Binder design against Cdc6: replacements on a three-helix minibinder, round by round

The target is Cell division control protein 6 (Cdc6) from Haloarcula vallismortis.

Target sequence: MTTQDKLALIGLLVLEFKGEAPAWTKETYEQYCTVTEMIEADTYTQRRMYAHLQAMVTHRFADSQEINKGHRQGRHLEFKLAIGIEEALDALEQESRFSSISETLYNIRSGR

Starting binder: SGLTQDEFNELPREAQAVVEEAGPDAEERIARILERYAARISPDNKEHQLVVPIIGEIARARLRAVRAARQ

Co-folded model of the target and the binder:
């Protein structure tokens, strides 16, 4: 996973902890933006971050599902983690700049 | 720096306890907890500075869910 993949993953993790997953790209992007402010990484556009969400789906870190398949469809995708929360947190912890946020989320008691 | 990582790790535990109680003043109590921790964060620790609002977002979202389930 690239740094931008990990930032989007943290966005999905926060949504899981809020009980708001699966979530639309827009909601994931809002969480991603909050996270990118924390580190010295670029904040990508929503479209560009979406490419990273799709890469995570391809590599089985995330799942997507189609919502609102109306007759005139553009896709409305929702995203959630495809791996366990502990597995995601362990992957983030390996990179030192994410260790504090990973440890914090580890300590939050989940309603799941 | 005013907080160790071990001290900072207590923030989410304190907030979660308030959520689980879900008392009528829970939002105010969550805000006071966040303020106490934020006041002690080193200016150089951007990770802690940003994580405090994230913990708040999670706590408030969970509080809503607990209250909805009890109505």
């Amino acid at each position: 996973m690239t740094t931008q993949d990990k930032l989007a993953l943290i966005g999905l993790l926060v949504l899981e902890f809020k009980g708001e997953a699966p979530a639309w790209t827009k909601e994931t992007y809002e969480q991603y933006c909050t996270v990118t402010e924390m580190i010295e990484a670029d904040t990508y556009t929503q479209r560009r971050m979406y490419a990273h969400l799709q890469a995570m789906v391809t590599h089985r870190f995330a799942d997507s599902q189609e919502i609102n398949k109306g007759h005139r469809q553009g896709r409305h995708l929702e995203f959630k983690l495809a791996i366990g929360i502990e597995e995601a947190l362990d992957a983030l912890e390996q990179e030192s700049r994410f260790s504090s946020i990973s440890e914090t989320l580890y300590n939050i008691r989940s309603g799941r | 720096s005013g907080l160790t990582q071990d001290e900072f790790n207590e923030l989410p535990r304190e907030a979660q306890a308030v959520v689980e109680e879900a008392g009528p003043d829970a939002e105010e109590r969550i805000a006071r907890i966040l303020e106490r921790y934020a006041a002690r964060i080193s200016p150089d620790n951007k990770e802690h500075q940003l994580v405090v609002p994230i913990i708040g977002e999670i706590a408030r979202a969970r509080l809503r869910a607990v209250r909805a389930a009890r109505q």

Every structure and every binding effect described here was computed; none was measured in a laboratory.

1. Q: The first baseline is the starting binder itself. In its helix 3, what does changing glutamate 57 to methionine do?
A: The replacement is computed to be strongly unfavorable, and the baseline stays as it is. Glutamate 57 forms a salt bridge with the target's Lys18 and a hydrogen bond with its Gln31. With methionine, the model finds no placement it can trust, so no new contacts can be read. A likely reason is charge: methionine is greasy and neutral, and has nothing to pair with a lysine.

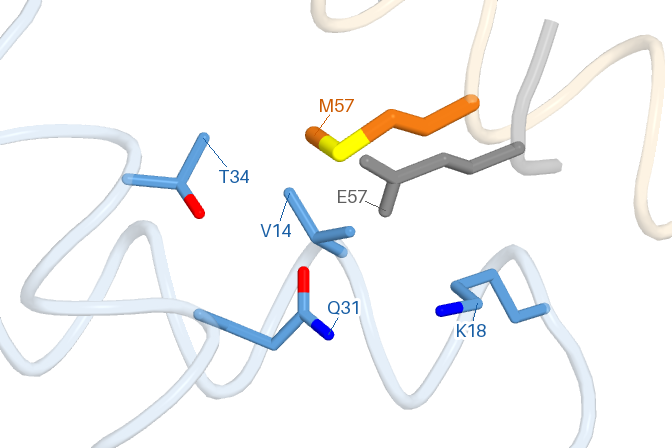
Glutamate 57 to methionine, with the old side chain in gray, the new one in orange and the target's Val14, Lys18, Gln31 and Thr34 in blue. In every panel, a dashed line is a polar contact in that particular model; only those that persist from model to model count as bonds in the text.

2. Q: Further up the same helix, leucine 50 is changed to tyrosine. Does the larger, aromatic side chain suit the spot?
A: Yes, by the model: the replacement is expected to enhance affinity, and it becomes part of the baseline. Leucine 50 touches only the target's Met38, while tyrosine 50 lies against both Met38 and Ile39. One contact disappears elsewhere, between the binder's isoleucine 58 and Lys18. The gain probably reflects the larger surface that an aromatic ring offers to these two hydrophobic target residues.

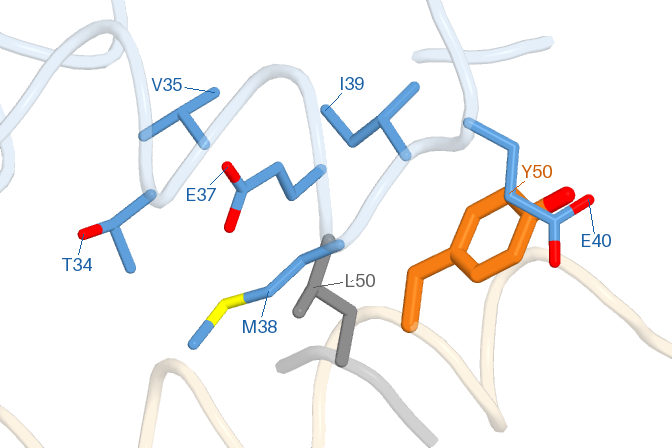
Leucine 50 to tyrosine, shown with the target's Thr34, Val35, Glu37, Met38, Ile39 and Glu40.

3. Q: Glutamate 57 comes up again, this time changed to asparagine, which is polar but uncharged. Is polarity enough here?
A: Predicted affinity is far lower, and the replacement is dropped. Glutamate 57 still pairs with Lys18 and hydrogen-bonds to Gln31 in this baseline. The asparagine variant, like the methionine one, yields no dependable placement, so its contacts cannot be compared. The two results together suggest that the negative charge opposite Lys18 matters, since neither substitute carries one.

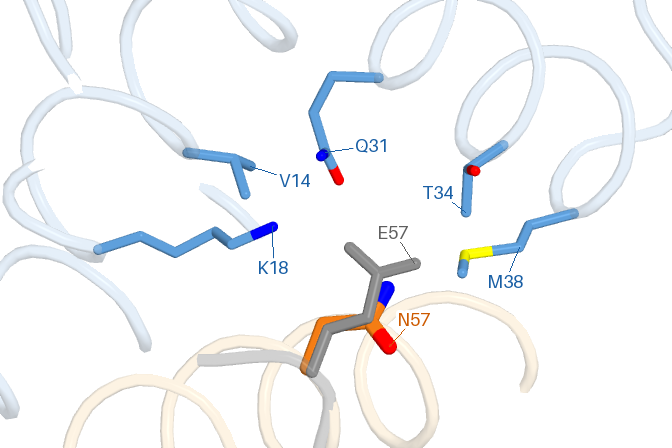
Glutamate 57 to asparagine, shown with the target's Val14, Lys18, Gln31, Thr34 and Met38.

4. Q: Near the end of helix 3, alanine 65 is changed to arginine. What does a long, positively charged side chain do there?
A: It is more likely to bind, by the model, and arginine 65 joins the baseline. Alanine 65 has no lasting contact with the target, whereas arginine 65 rests against Gly19. The neighboring arginine 62 of the binder also picks up a contact with the target's Phe17. Reach is the simplest explanation: arginine is long enough to touch a surface that alanine leaves empty.

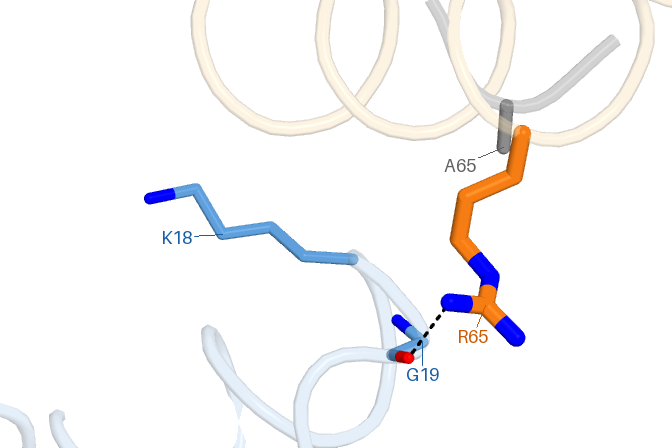
Alanine 65 to arginine, shown with the target's Lys18 and Gly19.

5. Q: In the middle of helix 3, isoleucine 55 is trimmed to alanine. Can the binder spare the bulk?
A: The replacement is expected to reduce affinity, so isoleucine stays. Isoleucine 55 packs against the target's Thr104, and alanine 55 keeps no lasting contact. In helix 1, glutamine 5 also loses its hydrogen bonds to Ser100 and Thr104, while aspartate 6 no longer sits near the like-charged Glu103. The smaller side chain probably leaves part of the surface uncovered, though the changes in helix 1 may contribute too.

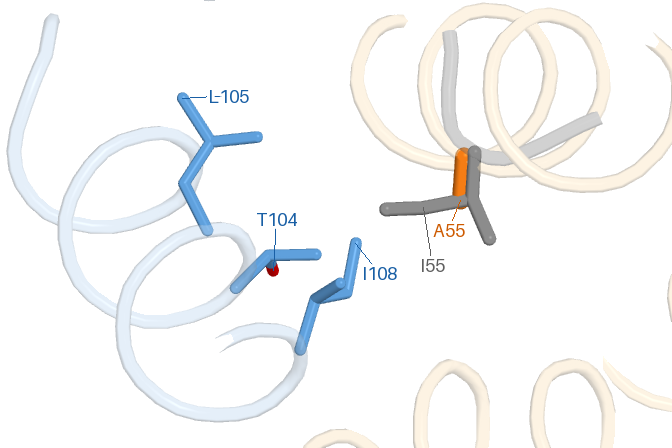
Isoleucine 55 to alanine, shown with the target's Thr104, Leu105 and Ile108.

6. Q: Tyrosine 50 is now in the baseline. What follows if it goes back to leucine?
A: Predicted affinity is far lower, and tyrosine is kept. In the current baseline, tyrosine 50 packs on the target's Met38, Ile39 and Ile101, and its side chain hydrogen-bonds to the backbone of Arg97. Leucine keeps all three packing contacts but not the hydrogen bond. The binder's lysine 46 even gains a salt bridge with Glu40, yet this does not rescue the design. Leucine lacks both the ring and the hydroxyl, and this variant cannot say which counts for more.

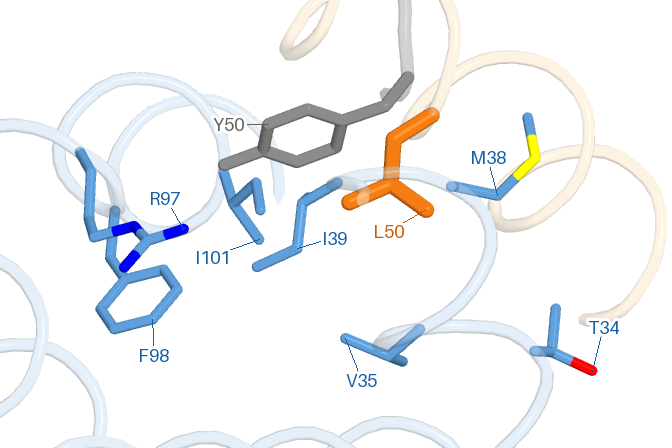
Tyrosine 50 to leucine, shown with the target's Thr34, Val35, Met38, Ile39, Arg97, Phe98 and Ile101.

7. Q: Phenylalanine in place of tyrosine 50 keeps the ring and removes only the hydroxyl. How does the design fare?
A: This replacement is computed to be unfavorable, though less severely than leucine was, and the baseline holds. Phenylalanine 50 still packs on Met38, Ile39 and Ile101, but the hydrogen bond to the backbone of Arg97 is gone. Read beside the leucine result, this suggests that the ring and the hydroxyl each contribute something at this position.

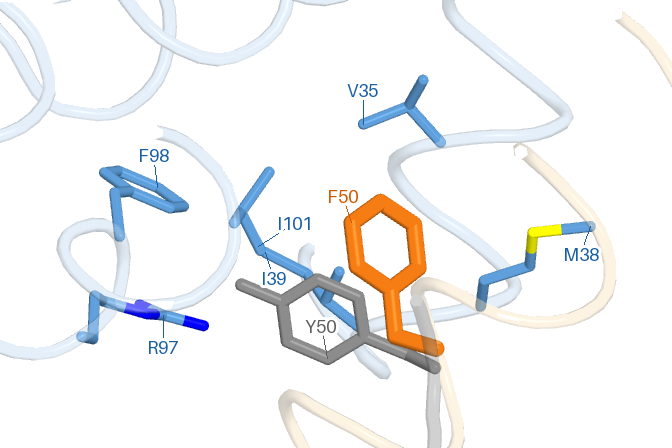
Tyrosine 50 to phenylalanine, shown with the target's Val35, Met38, Ile39, Arg97, Phe98 and Ile101.

8. Q: Arginine 64, also in helix 3, is changed to tyrosine. Can an aromatic residue stand in for a charged one?
A: The variant is far less likely to bind, by the model, and arginine remains. Arginine 64 forms a salt bridge with the target's Glu20, while tyrosine 64 has no lasting contact at all. The whole binder also moves in the prediction, and glutamine 5 loses its contacts with Ser100, Glu103 and Thr104. Tyrosine has no positive charge to offer Glu20, which probably accounts for part of the drop.

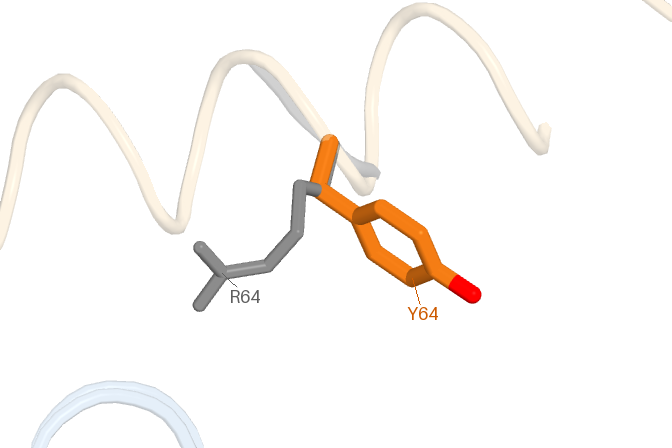
Arginine 64 to tyrosine, with the old binder laid onto the new pose and no target residue close enough to be drawn.

9. Q: Asparagine is placed at position 57 once more, now with tyrosine 50 and arginine 65 present. Does the improved background tolerate it?
A: No; the replacement is again predicted to be very harmful, and glutamate stays. Here glutamate 57 pairs with Lys18, hydrogen-bonds to Gln31 and packs on Met38. This time the contacts of asparagine can be seen, and they amount to a faint touch on Lys18, Thr34 and Met38. Tyrosine 50 also loses its hydrogen bond to the Arg97 backbone and its packing on Ile101. As before, the missing charge is the likeliest cause.

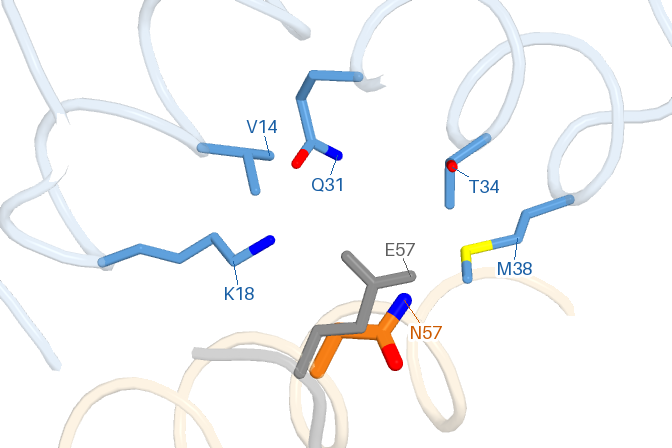
Glutamate 57 to asparagine in the newer baseline, shown with the target's Val14, Lys18, Gln31, Thr34 and Met38.

10. Q: In helix 1, glutamine 5 is shortened to asparagine. The amide group is the same, so does length matter?
A: The replacement is predicted to be harmless, with affinity about unchanged, and the baseline is left alone. Glutamine 5 hydrogen-bonds to Ser100 and Thr104 and packs on Glu103; asparagine 5 keeps none of this. Phenylalanine 8 and proline 12 also let go of Thr104. In return, glutamate 47 and valine 51 gain contacts with Ser100, and aspartate 6 is no longer close to the like-charged Glu103. These shifts may offset one another, but the contacts do not prove it.

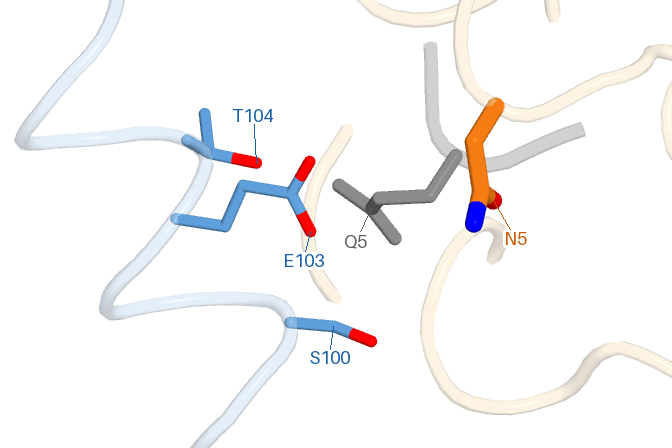
Glutamine 5 to asparagine, shown with the target's Ser100, Glu103 and Thr104.

11. Q: Glutamate 47 in helix 3 is changed to aspartate, which has the same charge on a shorter side chain. What changes?
A: Very little: predicted affinity is about the same, and glutamate is retained. Glutamate 47 packs on Arg97 and Ser100 and hydrogen-bonds to the backbone of Ser100, whereas aspartate 47 touches only Arg97. Valine 51 moves onto Ser100, while glutamine 5 and phenylalanine 8 lose contacts with Thr104. Keeping the negative charge near Arg97 may help aspartate hold its own.

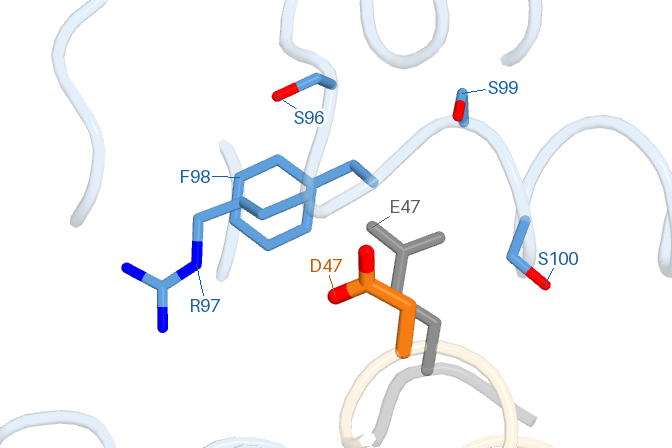
Glutamate 47 to aspartate, shown with the target's Ser96, Arg97, Phe98, Ser99 and Ser100.

12. Q: Alanine 61 is one of the small residues in helix 3. What if it becomes glutamate?
A: The change is computed to be strongly unfavorable, and alanine stays. Alanine 61 packs on the target's Lys18. Glutamate 61 still reaches Lys18, but it also lies against Glu20, which has the same negative charge. Meanwhile the binder's arginine 64 loses its salt bridge with Glu20. Repulsion between like charges, together with that lost pairing, is a reasonable explanation.

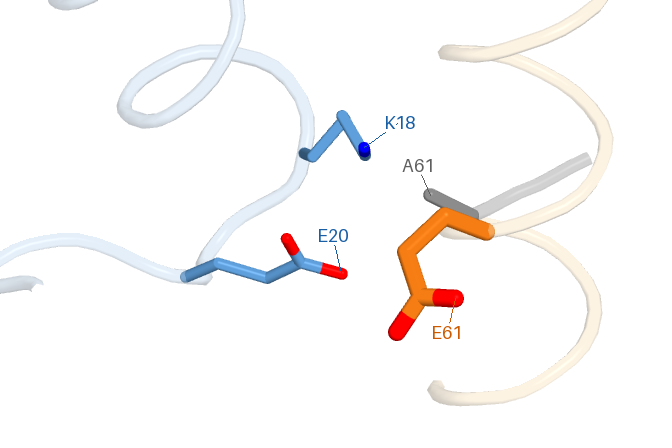
Alanine 61 to glutamate, shown with the target's Lys18 and Glu20.

13. Q: If the charge is reversed, with alanine 61 changed to lysine, does the position accept it?
A: Predicted affinity is far lower here too, and the baseline does not change. Lysine 61 makes only slight contact with Lys18 and Gly19, and the binder settles in a different placement. Tyrosine 50 gains packing and a hydrogen bond with Thr34 but loses Ile39; glutamate 47 trades Arg97 for a hydrogen bond to Ser100, and proline 12 leaves Thr104. Lysine near Lys18 sets two positive charges close together, which probably hurts. Since neither charge is tolerated, a small neutral residue seems to suit this spot.

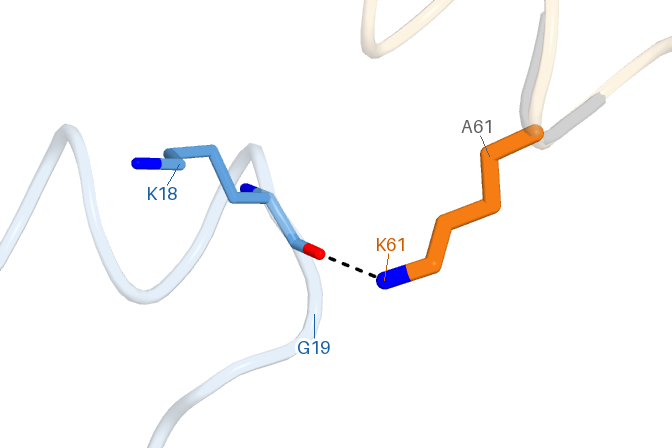
Alanine 61 to lysine, with the old binder laid onto the new pose and the target's Lys18 and Gly19 drawn.

14. Q: Isoleucine 58 faces a hydrophobic part of the target. Would phenylalanine, larger and aromatic, do better?
A: The variant is far less likely to bind, by the model, so isoleucine is kept. Isoleucine 58 packs on Val14, Phe17, Lys18 and Ile108. With phenylalanine the model cannot commit to a placement, so there are no new contacts to weigh. Both residues are hydrophobic, which makes size the likelier problem: the larger ring may not fit where isoleucine does.

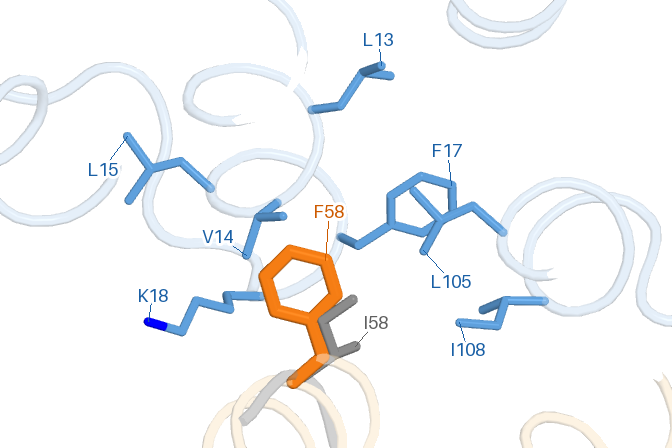
Isoleucine 58 to phenylalanine, laid onto the earlier design's pose, with the target's Leu13, Val14, Leu15, Phe17, Lys18, Leu105 and Ile108.

15. Q: Proline 53 lies within helix 3. What does tyrosine do in its place?
A: It is predicted to be helpful, and tyrosine 53 enters the baseline. Proline 53 packs on the target's Met38, and tyrosine 53 covers both Met38 and Thr34. The binder's placement shifts as well: glutamine 5 exchanges its earlier contacts for a hydrogen bond to Glu103, phenylalanine 8 reaches Ser100, and lysine 46 reaches Ile39. The broader aromatic side chain probably helps by covering more of the target, though the shift makes its own share hard to separate.

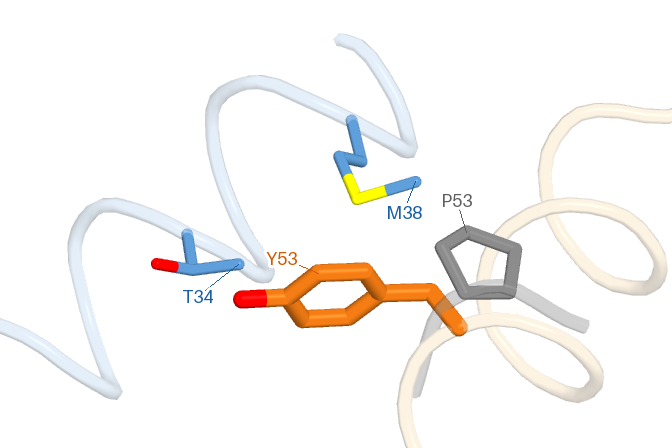
Proline 53 to tyrosine, shown with the target's Thr34 and Met38.

16. Q: Lysine 46, early in helix 3, is changed to proline. What does losing a charged side chain cost?
A: Next to nothing, by the model: the replacement is computed to be neutral, and lysine stays in the baseline. Lysine 46 packs on Ile39 and Glu40 and forms a salt bridge with Glu40; proline 46 keeps only Ile39. Elsewhere, glutamine 5 swaps its hydrogen bond to Glu103 for one to Ser100, and proline 12 gains Thr104, while phenylalanine 8 and valine 51 lose Ser100. The contacts do not show why the lost salt bridge goes unpunished.

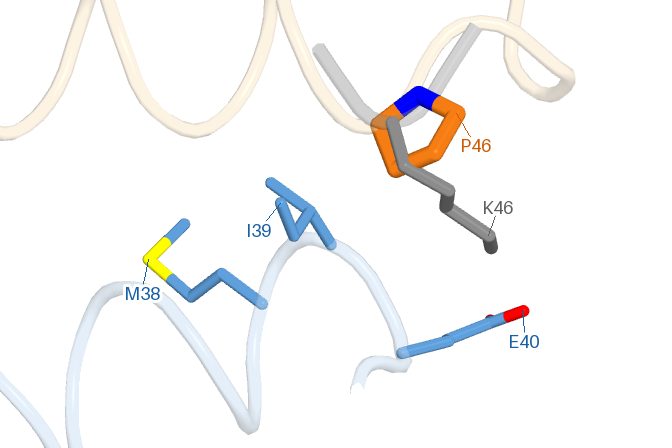
Lysine 46 to proline, shown with the target's Met38, Ile39 and Glu40.

17. Q: Tyrosine 53 is changed to leucine, which is still hydrophobic but has no ring. Is that sufficient?
A: The replacement is expected to reduce affinity greatly, and tyrosine stays. Leucine 53 holds on to Met38 but loses Thr34. Around it, lysine 46 loses Ile39, tyrosine 50 loses Ile10 and valine 51 loses Ile101, although glutamates 47 and 57 gain hydrogen bonds to Ser100 and Gln31. Leucine's smaller surface is a plausible cause, but the contacts at position 53 alone do not explain so large a drop.

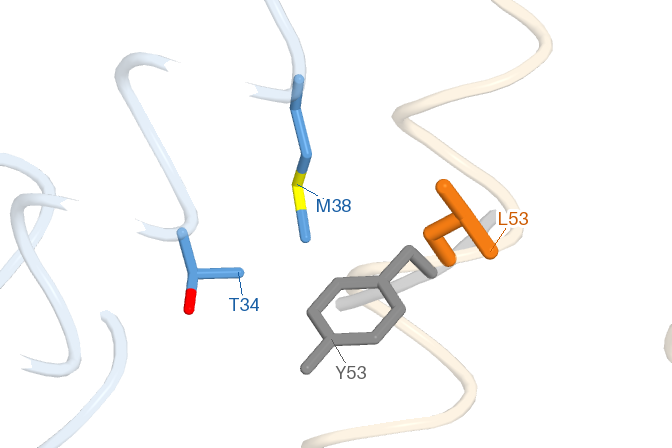
Tyrosine 53 to leucine, shown with the target's Thr34 and Met38.

The best design overall is therefore the starting binder with three replacements: leucine 50 to tyrosine, alanine 65 to arginine and proline 53 to tyrosine. Its predicted affinity is far higher than that of the starting binder, and its modelled interface is a confident one.

Final binder: SGLTQDEFNELPREAQAVVEEAGPDAEERIARILERYAARISPDNKEHQYVVYIIGEIARARLRRVRAARQ

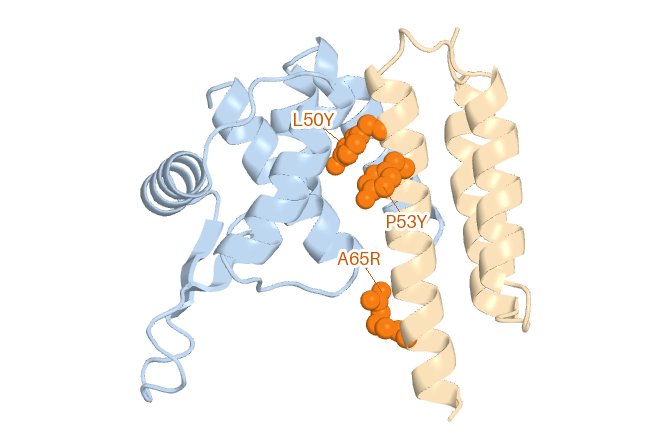
The whole final complex, with the target in pale blue, the binder in pale orange and the side chains that differ from the start as orange spheres.

What does this target want from a binder? The predictions favor a helix 3 that carries most of the interface, with a different kind of side chain for each part of the surface. Around Met38, Ile39 and Thr34 they favor aromatic residues. Tyrosine is the best residue tried at both 50 and 53, and leucine is much worse than tyrosine at each. At position 50 the hydroxyl also seems to help, although its hydrogen bond to the Arg97 backbone no longer appears in the final model.

Around Lys18 and Glu20 the predictions favor matched charges. Glutamate 57 faces Lys18, and neither neutral substitute is tolerated. Arginine 64 pairs with Glu20, and the one substitute tried there, tyrosine, fares far worse. Between them, position 61 should stay small and uncharged, since both glutamate and lysine are strongly disfavored. Arginine 65 is favored for its reach, and in the final model its side chain hydrogen-bonds to the backbone of Lys18.

On the hydrophobic side, isoleucine 55 earns its bulk against Thr104, while isoleucine 58 meets Phe17 and Ile108 and should not be swapped for phenylalanine. Positions 5, 46 and 47 are more forgiving: the single substitute tried at each leaves predicted affinity about the same, even where hydrogen bonds or a salt bridge vanish. One open question is arginine 62, which ends up near the like-charged Arg112 of the target and was never varied.

In short, the predictions favor broad aromatic rings over the Met38 patch, opposite charges facing Lys18 and Glu20, and a small residue between them. They advise against like charges near those two residues, and against trimming the hydrophobic side chains that cover the surface.